# Mutating a nanobody against the enamine deaminase RidA

The starting design was a nanobody that sat against a mostly helical patch of the enamine deaminase RidA from Candidatus Roizmanbacteria, touching it with all three CDR loops. Every structure and outcome described here was computed, not measured.

Target sequence: MIKKINPKQLTKPLGSYSQGTAVDIDRMRLLFITGQVALNSKGNIVGKNNITKQSDQVFKNIAIILTEAGGNFSNVVKVTNFITDIKLYPKFSRIRNKYLKNSLPASSLFEVPKLFKEGLLIEVEAIAIIPK

Starting nanobody: QVQLQESGGGLVQAGGSLRLSCAASGNISNALALGWYRQAPGKEREFVAGIILRRITYYADSVKGRFTISRDNAKNTVYLQMNSLKPEDTAVYYCAVMLEDGPVTDDDFDYWGQGTQVTVSS

This is the structural model for those sequences.
């Protein structure tokens, strides 16, 4: 059974997707977290053109999904990061380290021309494994 | 705490070369970013060259193909090789470091050197 996770503290999906999907296998939950961008619950950009503020909001959004699924950042095993300008990476990385320094997940980083909404600088998707 | 000291500046004729060095007092092997900036009299400090992710180098358009940034982790040192120098390259050159565990701010770098003068005569 695949569980759909759409916390009220996040935007409603704008298409055929969920903010997270989870599969319970034996005594573990495998959680896939949709790429998060720096949007608040009203769909407004938090920290427009500011990588530090956007990165912090991205990880807060991930935390909301993790909490709804019964986990926390220690359960994250993989992140994939999409940044619009690689020169922003150092400031992004400092924020990411604040949240991920104790989990040390597998990580990919890509520079991309744009994200889905003008003014967005960073998107992070994640995979977590949560003991039940 | 990291202290940075630049060296290798001086007077050089147009078309010549210089190699700047930036020695760090603290370990910079895990730095998030390393950079060189310059400031000419009456102008704002401007970006010259940088290293991120320990290996990705990038340059201001005005120096591409002429300048090369590099590092030597064993010597805890950052370099700027400056070739085909032009009078407009005349400036004080500063190195800068952003460490992994510094404060969360809007600043691009945590530590700056004192600068070394480069003067290119025509």
């Amino acid at each position: 059974m695949i569980k759909k996770i759409n916390p009220k503290q996040l935007t409603k999906p704008l298409g055929s997707y969920s903010q997270g999907t989870a599969v319970d296998i034996d005594r573990m939950r495998l959680l896939f977290i949709t790429g998060q961008v720096a949007l608040n619950s009203k769909g407004n950009i938090v920290g427009k053109n500011n990588i530090t503020k956007q990165s912090d909001q991205v990880f807060k959004n991930i935390a909301i999904i993790l909490t709804e699924a019964g986990g926390n950042f220690s359960n994250v095993v993989k992140v994939t990061n999409f940044i619009t300008d690689i020169k922003l990476y150092p400031k992004f990385s400092r924020i990411r380290n604040k949240y991920l320094k104790n989990s040390l997940p597998a990580s990919s980083l890509f520079e991309v021309p744009k994200l889905f909404k003008e003014g967005l600088l960073i998107e992070v998707e994640a995979i977590a494994i949560i003991p039940k | 705490q990291v202290q940075l000291q630049e060296s290798g500046g001086g007077l050089v004729q147009a078309g010549g070369s210089l190699r700047l060095s930036c020695a760090a007092s603290g370990n910079i092997s895990n730095a998030l970013a390393l950079g060189w900036y310059r400031q000419a009299p009456g102008k704002e400090r401007e970006f010259v060259a940088g290293i991120i992710l320990r290996r990705i180098t990038y340059y201001a358009d005005s120096v591409k193909g002429r300048f090369t940034i590099s590092r030597d982790n064993a010597k805890n040192t950052v370099y700027l090789q400056m070739n085909s120098l032009k009078p407009e390259d005349t400036a004080v050159y500063y190195c800068a470091v952003m460490l992994e565990d510094g404060p969360v701010t809007d600043d691009d770098f945590d530590y700056w050197g004192q600068g070394t003068q480069v003067t290119v005569s025509s």

Numbering runs sequentially along each chain, without an antibody scheme. In CDR1, Leu32 and Ala33 lay against target Pro90, while Ile52, Leu53 and Tyr58 of CDR2 covered the area around target Ile86, Lys87 and Tyr89. CDR3 contributed packing through Met98 and Val104, backbone hydrogen bonds to target Arg94 and Lys91, and salt bridges from Asp108 to Lys91 and from Asp110 to Arg94.

## Step 1: D101E/D110E

With D101E/D110E the modelled interface improved, and this became the running best. In CDR3, Asp101 had made no stable contact, whereas Glu101 formed a backbone hydrogen bond to target Arg94, and Glu110 kept the salt bridge to that arginine. Binder Thr105 and Asp106 gained hydrogen bonds to target Thr52, while Gly102 lost its bond to Arg94. The longer acids may have let the loop resettle, but neither can be credited alone.

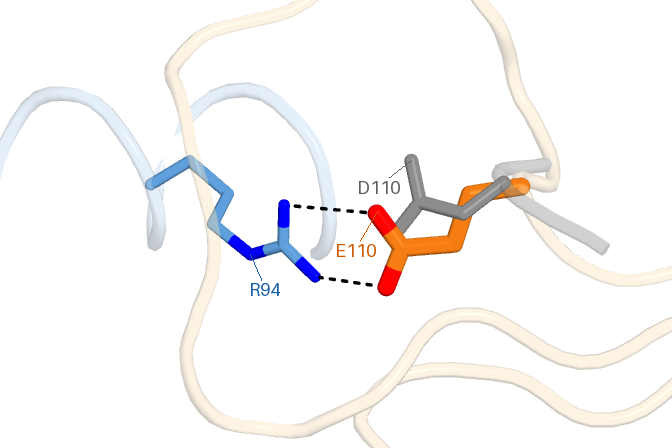
D110E beside target Arg94, with the old side chain in gray, the new one in orange and the target in blue. Dashes in these pictures mark polar contacts in a single prediction; the text goes by what most predictions agree on, which may be fewer bonds.

## Step 2: G102D

G102D was computed to be strongly unfavorable. Gly102 of CDR3 had only grazed target Arg94, yet with aspartate the nanobody could not be placed reliably. Glycine allows backbone angles and tight spaces that other residues tolerate poorly, and the loop may have depended on that.

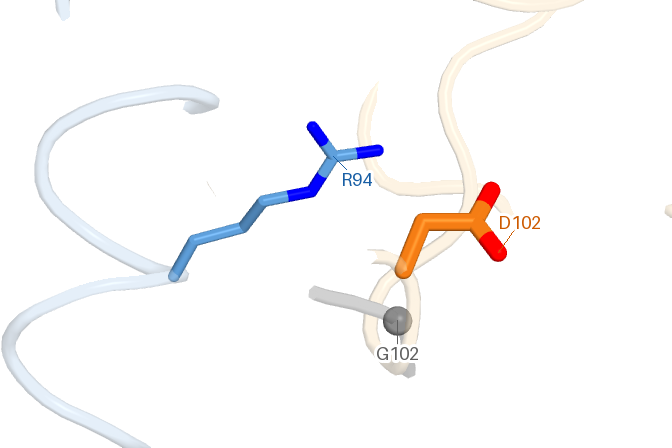
G102D with target Arg94.

## Step 3: I56L/P103A

The predicted effect of I56L/P103A was neutral, and the pair was not kept. In CDR2, Leu56 rested against target Ile86, which Ile56 had only brushed. In CDR3, Ala103 retained proline's backbone hydrogen bond to target Arg94. The ring seemed dispensable for that bond, although opposing effects of the two mutations could have cancelled.

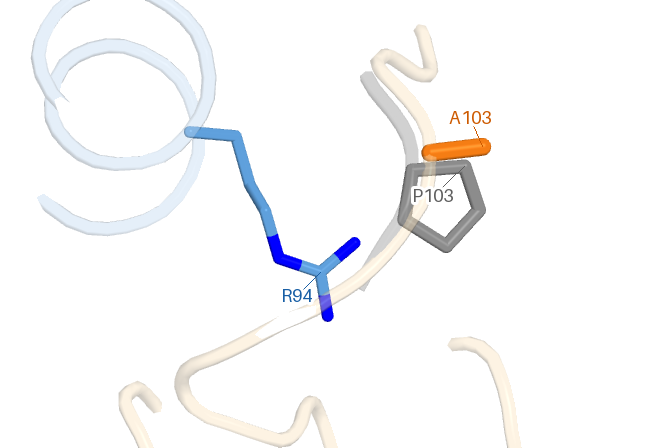
P103A with target Arg94.

## Step 4: D106T

D106T was disfavored by the calculation and dropped. Asp106 in CDR3 had made a hydrogen bond to target Thr52 and a backbone bond to target Lys91, and threonine kept only the latter. Its hydroxyl was probably a poor substitute for the carboxylate as a partner for Thr52.

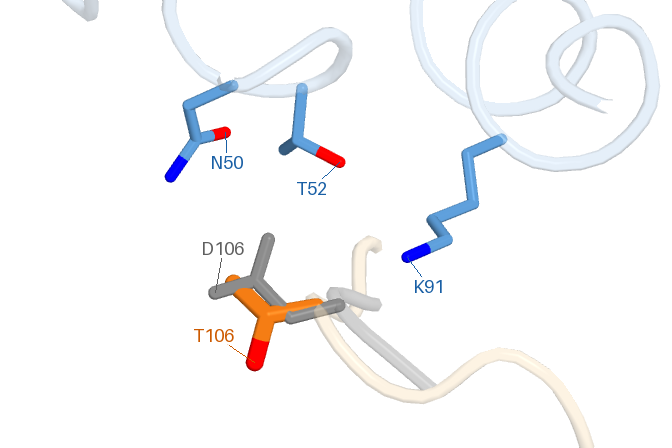
D106T with target Asn50, Thr52 and Lys91.

## Step 5: T105N

The modelled interface deteriorated with T105N, so threonine stayed. Its backbone hydrogen bond to target Thr52 gave way to a faint contact, and the bonds from binder Glu101 to Arg94 and binder Asp106 to Thr52 also disappeared. Such scattered losses suggest that the β-branched threonine helped shape CDR3.

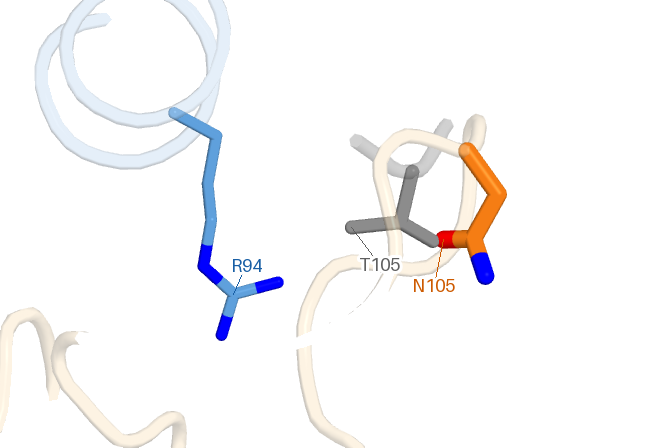
T105N with target Arg94.

## Step 6: L32G/L99V

L32G/L99V had a negative predicted effect and was discarded. Leu32 in CDR1 had leaned on target Pro90, Ser93 and Arg94, whereas glycine scarcely reached Pro90. In CDR3, Val99 preserved the backbone hydrogen bond to Arg94 and Met98 gained contact with target Lys91, but Glu101 lost its bond to Arg94. Losing leucine's packing is a plausible cost, though the valine may also have contributed.

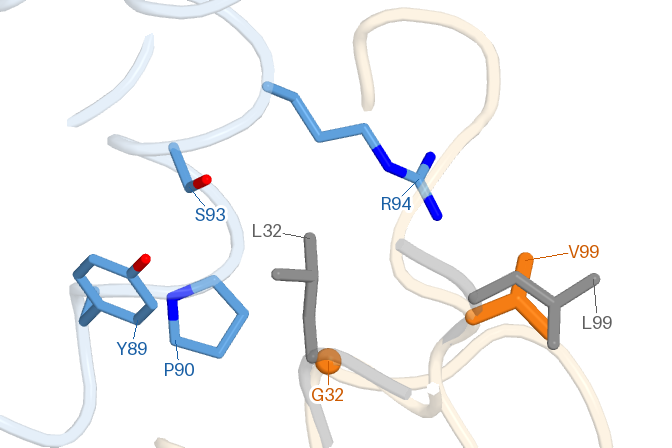
L32G/L99V with target Tyr89, Pro90, Ser93 and Arg94.

## Step 7: M98F

The calculation favored M98F, which joined the running best. Methionine at this CDR3 position had been touching target Pro90 and Arg94, and phenylalanine reached Lys91 as well. A broad, rigid ring probably suited the surface formed by proline and the aliphatic stems of the basic residues. Binder Ile52 gained contact with target Lys87, and Val104 with Arg94, while Leu32 drew away from Ser93 and Arg94, and Ala33 from Pro90.

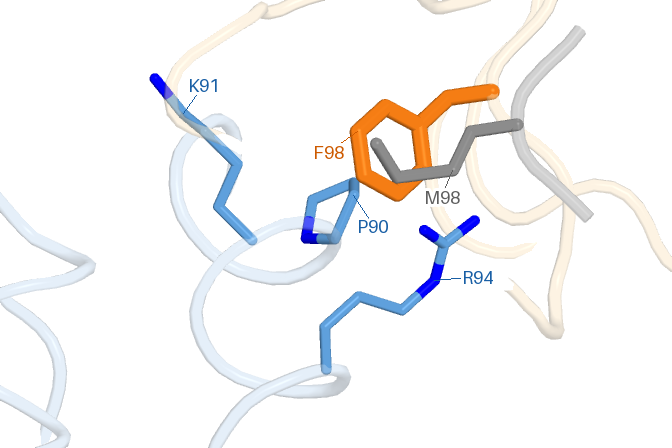
M98F with target Pro90, Lys91 and Arg94.

## Step 8: L53K/D108F

L53K/D108F was heavily disfavored by the calculation, which found no dependable binding mode. Leu53 in CDR2 had covered target Ile86 and Tyr89, and Asp108 in CDR3 had paired with target Lys91. The pair brought a charge to a hydrophobic patch and removed a salt bridge, and either might have been enough.

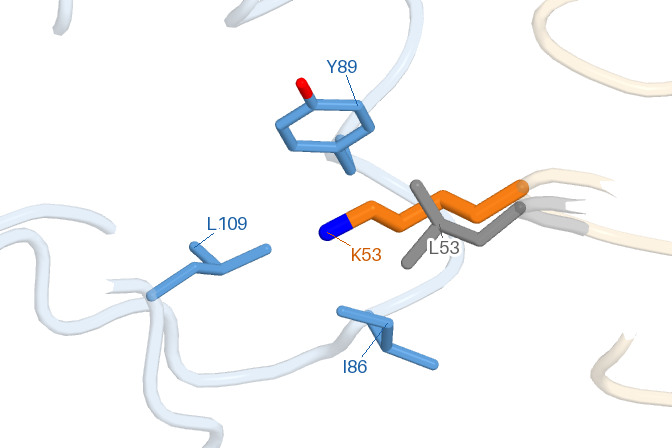
L53K laid onto the earlier design's pose, with target Ile86, Tyr89 and Leu109.

## Step 9: F98L

F98L was computed to be unfavorable, and phenylalanine remained. Leucine touched target Pro90 and Arg94 but missed Lys91. The surrounding contacts reverted too: binder Leu32 and Ala33 recovered their earlier packing, while Ile52 lost Lys87 and Val104 lost Arg94. Leucine thus resembled methionine, suggesting that the ring's size or shape mattered beyond hydrophobicity.

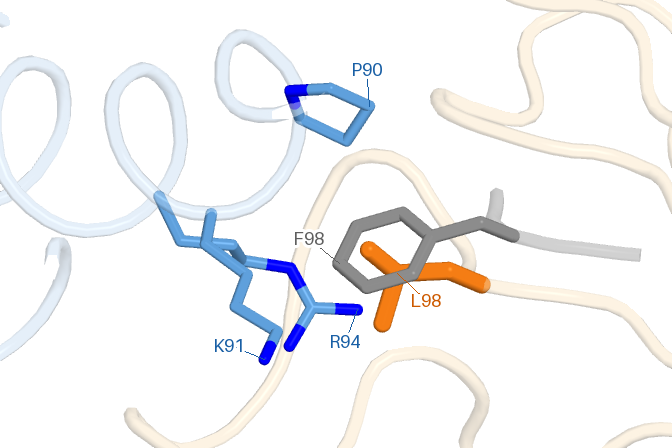
F98L with target Pro90, Lys91 and Arg94.

## Step 10: A33S/L99E

For A33S/L99E the predicted effect was strongly negative. Ala33 in CDR1 had been at the fringe of target Pro90, and Leu99 in CDR3 had made a backbone hydrogen bond to target Arg94. Polar replacements may have disturbed the packing of the loops, but the variant gave no trustworthy complex in which to check this.

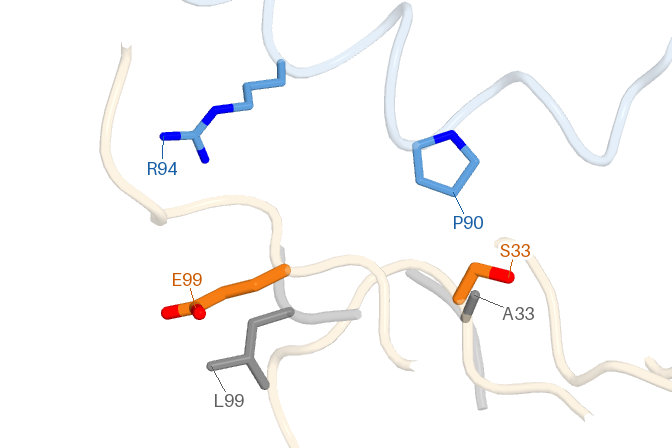
A33S/L99E with target Pro90 and Arg94.

## Step 11: L32F/I52V

With L32F/I52V the modelled interface deteriorated sharply, and the nanobody's position became uncertain. Leu32 in CDR1 had contacted target Pro90, and Ile52 in CDR2 had spanned Ile86, Lys87 and Pro90. Enlarging one side chain while shortening the other may have spoiled the fit around the proline, though their effects could not be separated.

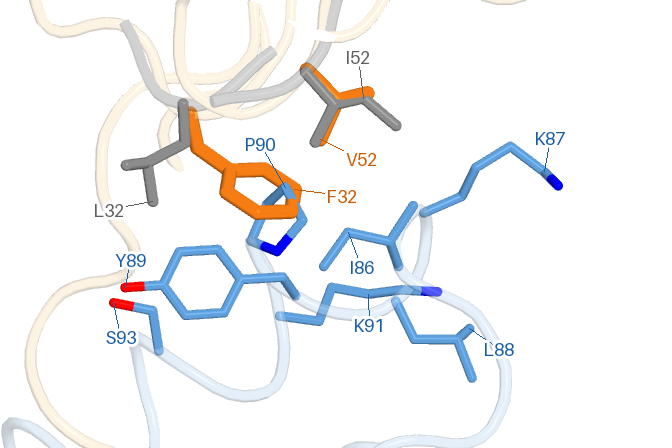
L32F/I52V laid onto the earlier design's pose, with target residues including Ile86, Lys87, Tyr89 and Pro90.

## Step 12: G102A

The calculation strongly disfavored G102A. Glycine's contact with target Arg94 had been marginal, yet adding just a methyl group left no convincing complex. Since alanine is uncharged, this pointed to crowding or backbone geometry in CDR3 as the likelier problem with aspartate too.

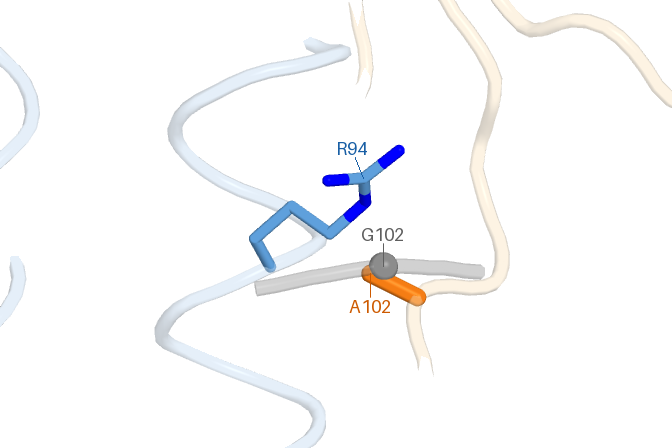
G102A laid onto the earlier design's pose, with target Arg94.

## Step 13: P103S/T105D

P103S/T105D was computed to be highly unfavorable, with no reliable placement. In CDR3, Pro103 and Thr105 had made backbone hydrogen bonds to target Arg94 and Thr52, respectively. Such bonds depend on loop shape, which either mutation could have altered.

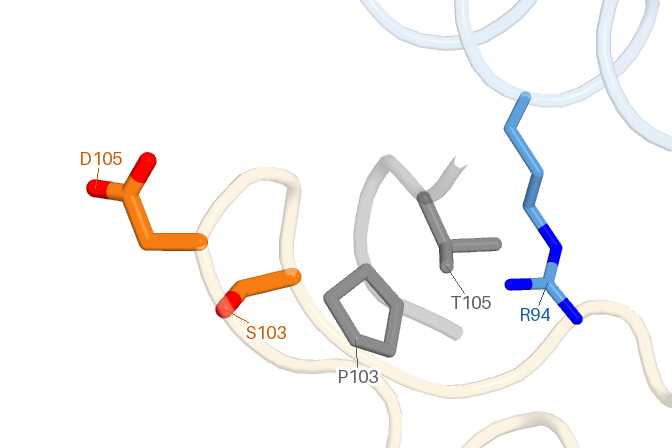
P103S/T105D laid onto the earlier design's pose, with target Arg94.

## Step 14: P103S

On its own, P103S had a large negative predicted effect. Proline had supported a backbone hydrogen bond to target Arg94, and serine left the whole complex uncertain even without T105D. Alanine had been tolerated here, alongside I56L in an earlier background, so ring loss alone is an incomplete explanation. Serine's polarity may have mattered, but the contacts do not settle it.

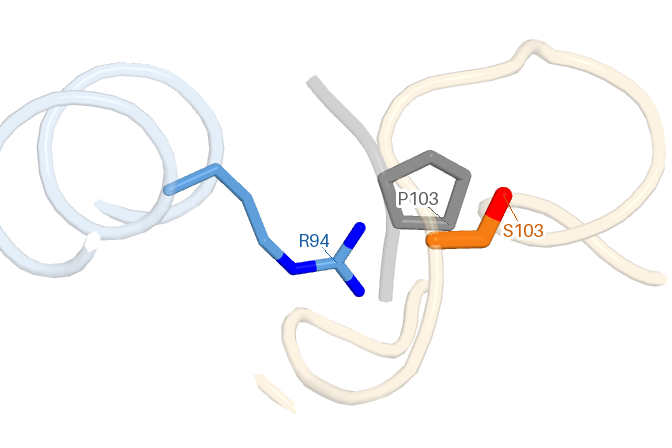
P103S laid onto the earlier design's pose, with target Arg94.

## Step 15: I52Y

I52Y was computed to be favorable and entered the running best. Isoleucine in CDR2 had touched target Ile86, Lys87 and Pro90, while tyrosine kept only Lys87 and Pro90, so the contacts alone do not explain the gain. The flat ring may have fitted better against the proline and the lysine stem.

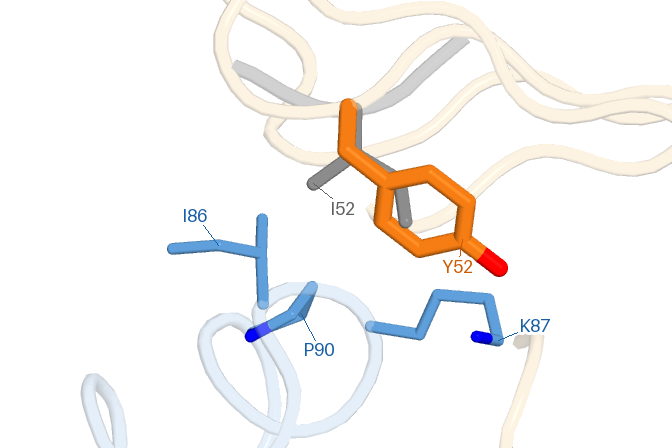
I52Y with target Ile86, Lys87 and Pro90.

## Step 16: G102N

The modelled interface deteriorated severely with G102N, which was not kept. Where glycine had skimmed target Arg94, asparagine yielded no credible arrangement. Asparagine can often adopt glycine-like backbone angles, so this result suggests that the CDR3 site had little room for a side chain.

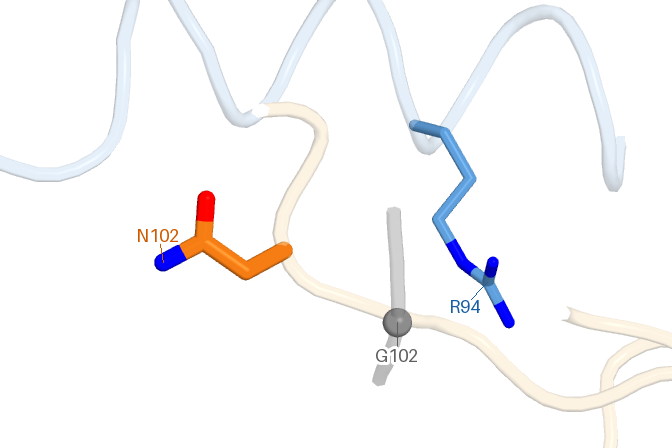
G102N laid onto the earlier design's pose, with target Arg94.

## The final design and the target's preferences

The overall best came from step 15 and carried I52Y/M98F/D101E/D110E. The calculation strongly favored it over the start, although its predicted interface was only moderately confident.

Final nanobody: QVQLQESGGGLVQAGGSLRLSCAASGNISNALALGWYRQAPGKEREFVAGIYLRRITYYADSVKGRFTISRDNAKNTVYLQMNSLKPEDTAVYYCAVFLEEGPVTDDDFEYWGQGTQVTVSS

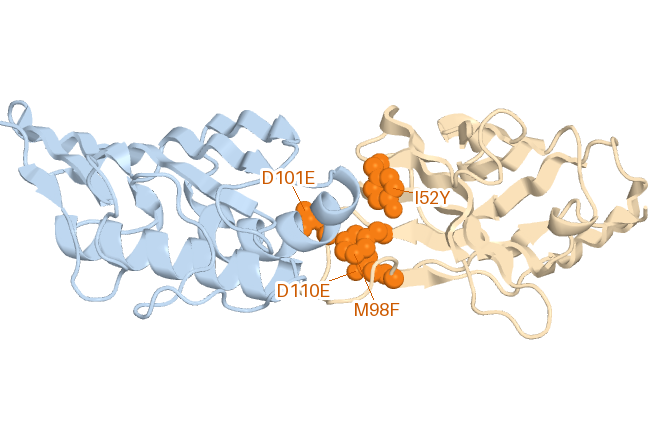
The whole final complex, with the target in pale blue, the nanobody in pale orange and side chains that differ from the start as orange spheres.

The predictions favor a binder that covers target Ile86 through Ile95 with nonpolar side chains and meets Lys91 and Arg94 with acids. Aromatic rings were preferred at binder positions 52 and 98, both against target Pro90, with Leu32, Leu53, Tyr58 and Val104 completing the packing. Binder Asp108 and Glu110 supplied the salt bridges, and Asp106 the hydrogen bond to target Thr52.

They also favor preserving the shape of CDR3, where Leu99, Glu101 and Pro103 made backbone hydrogen bonds to target Arg94. That means keeping Gly102 and Thr105 and avoiding serine at 103. Threonine at 106 and leucine at 98 were also disfavored. Charges at 53 or 99, glycine or phenylalanine at 32, and loss of the acid at 108 look risky, although each was seen only alongside another mutation.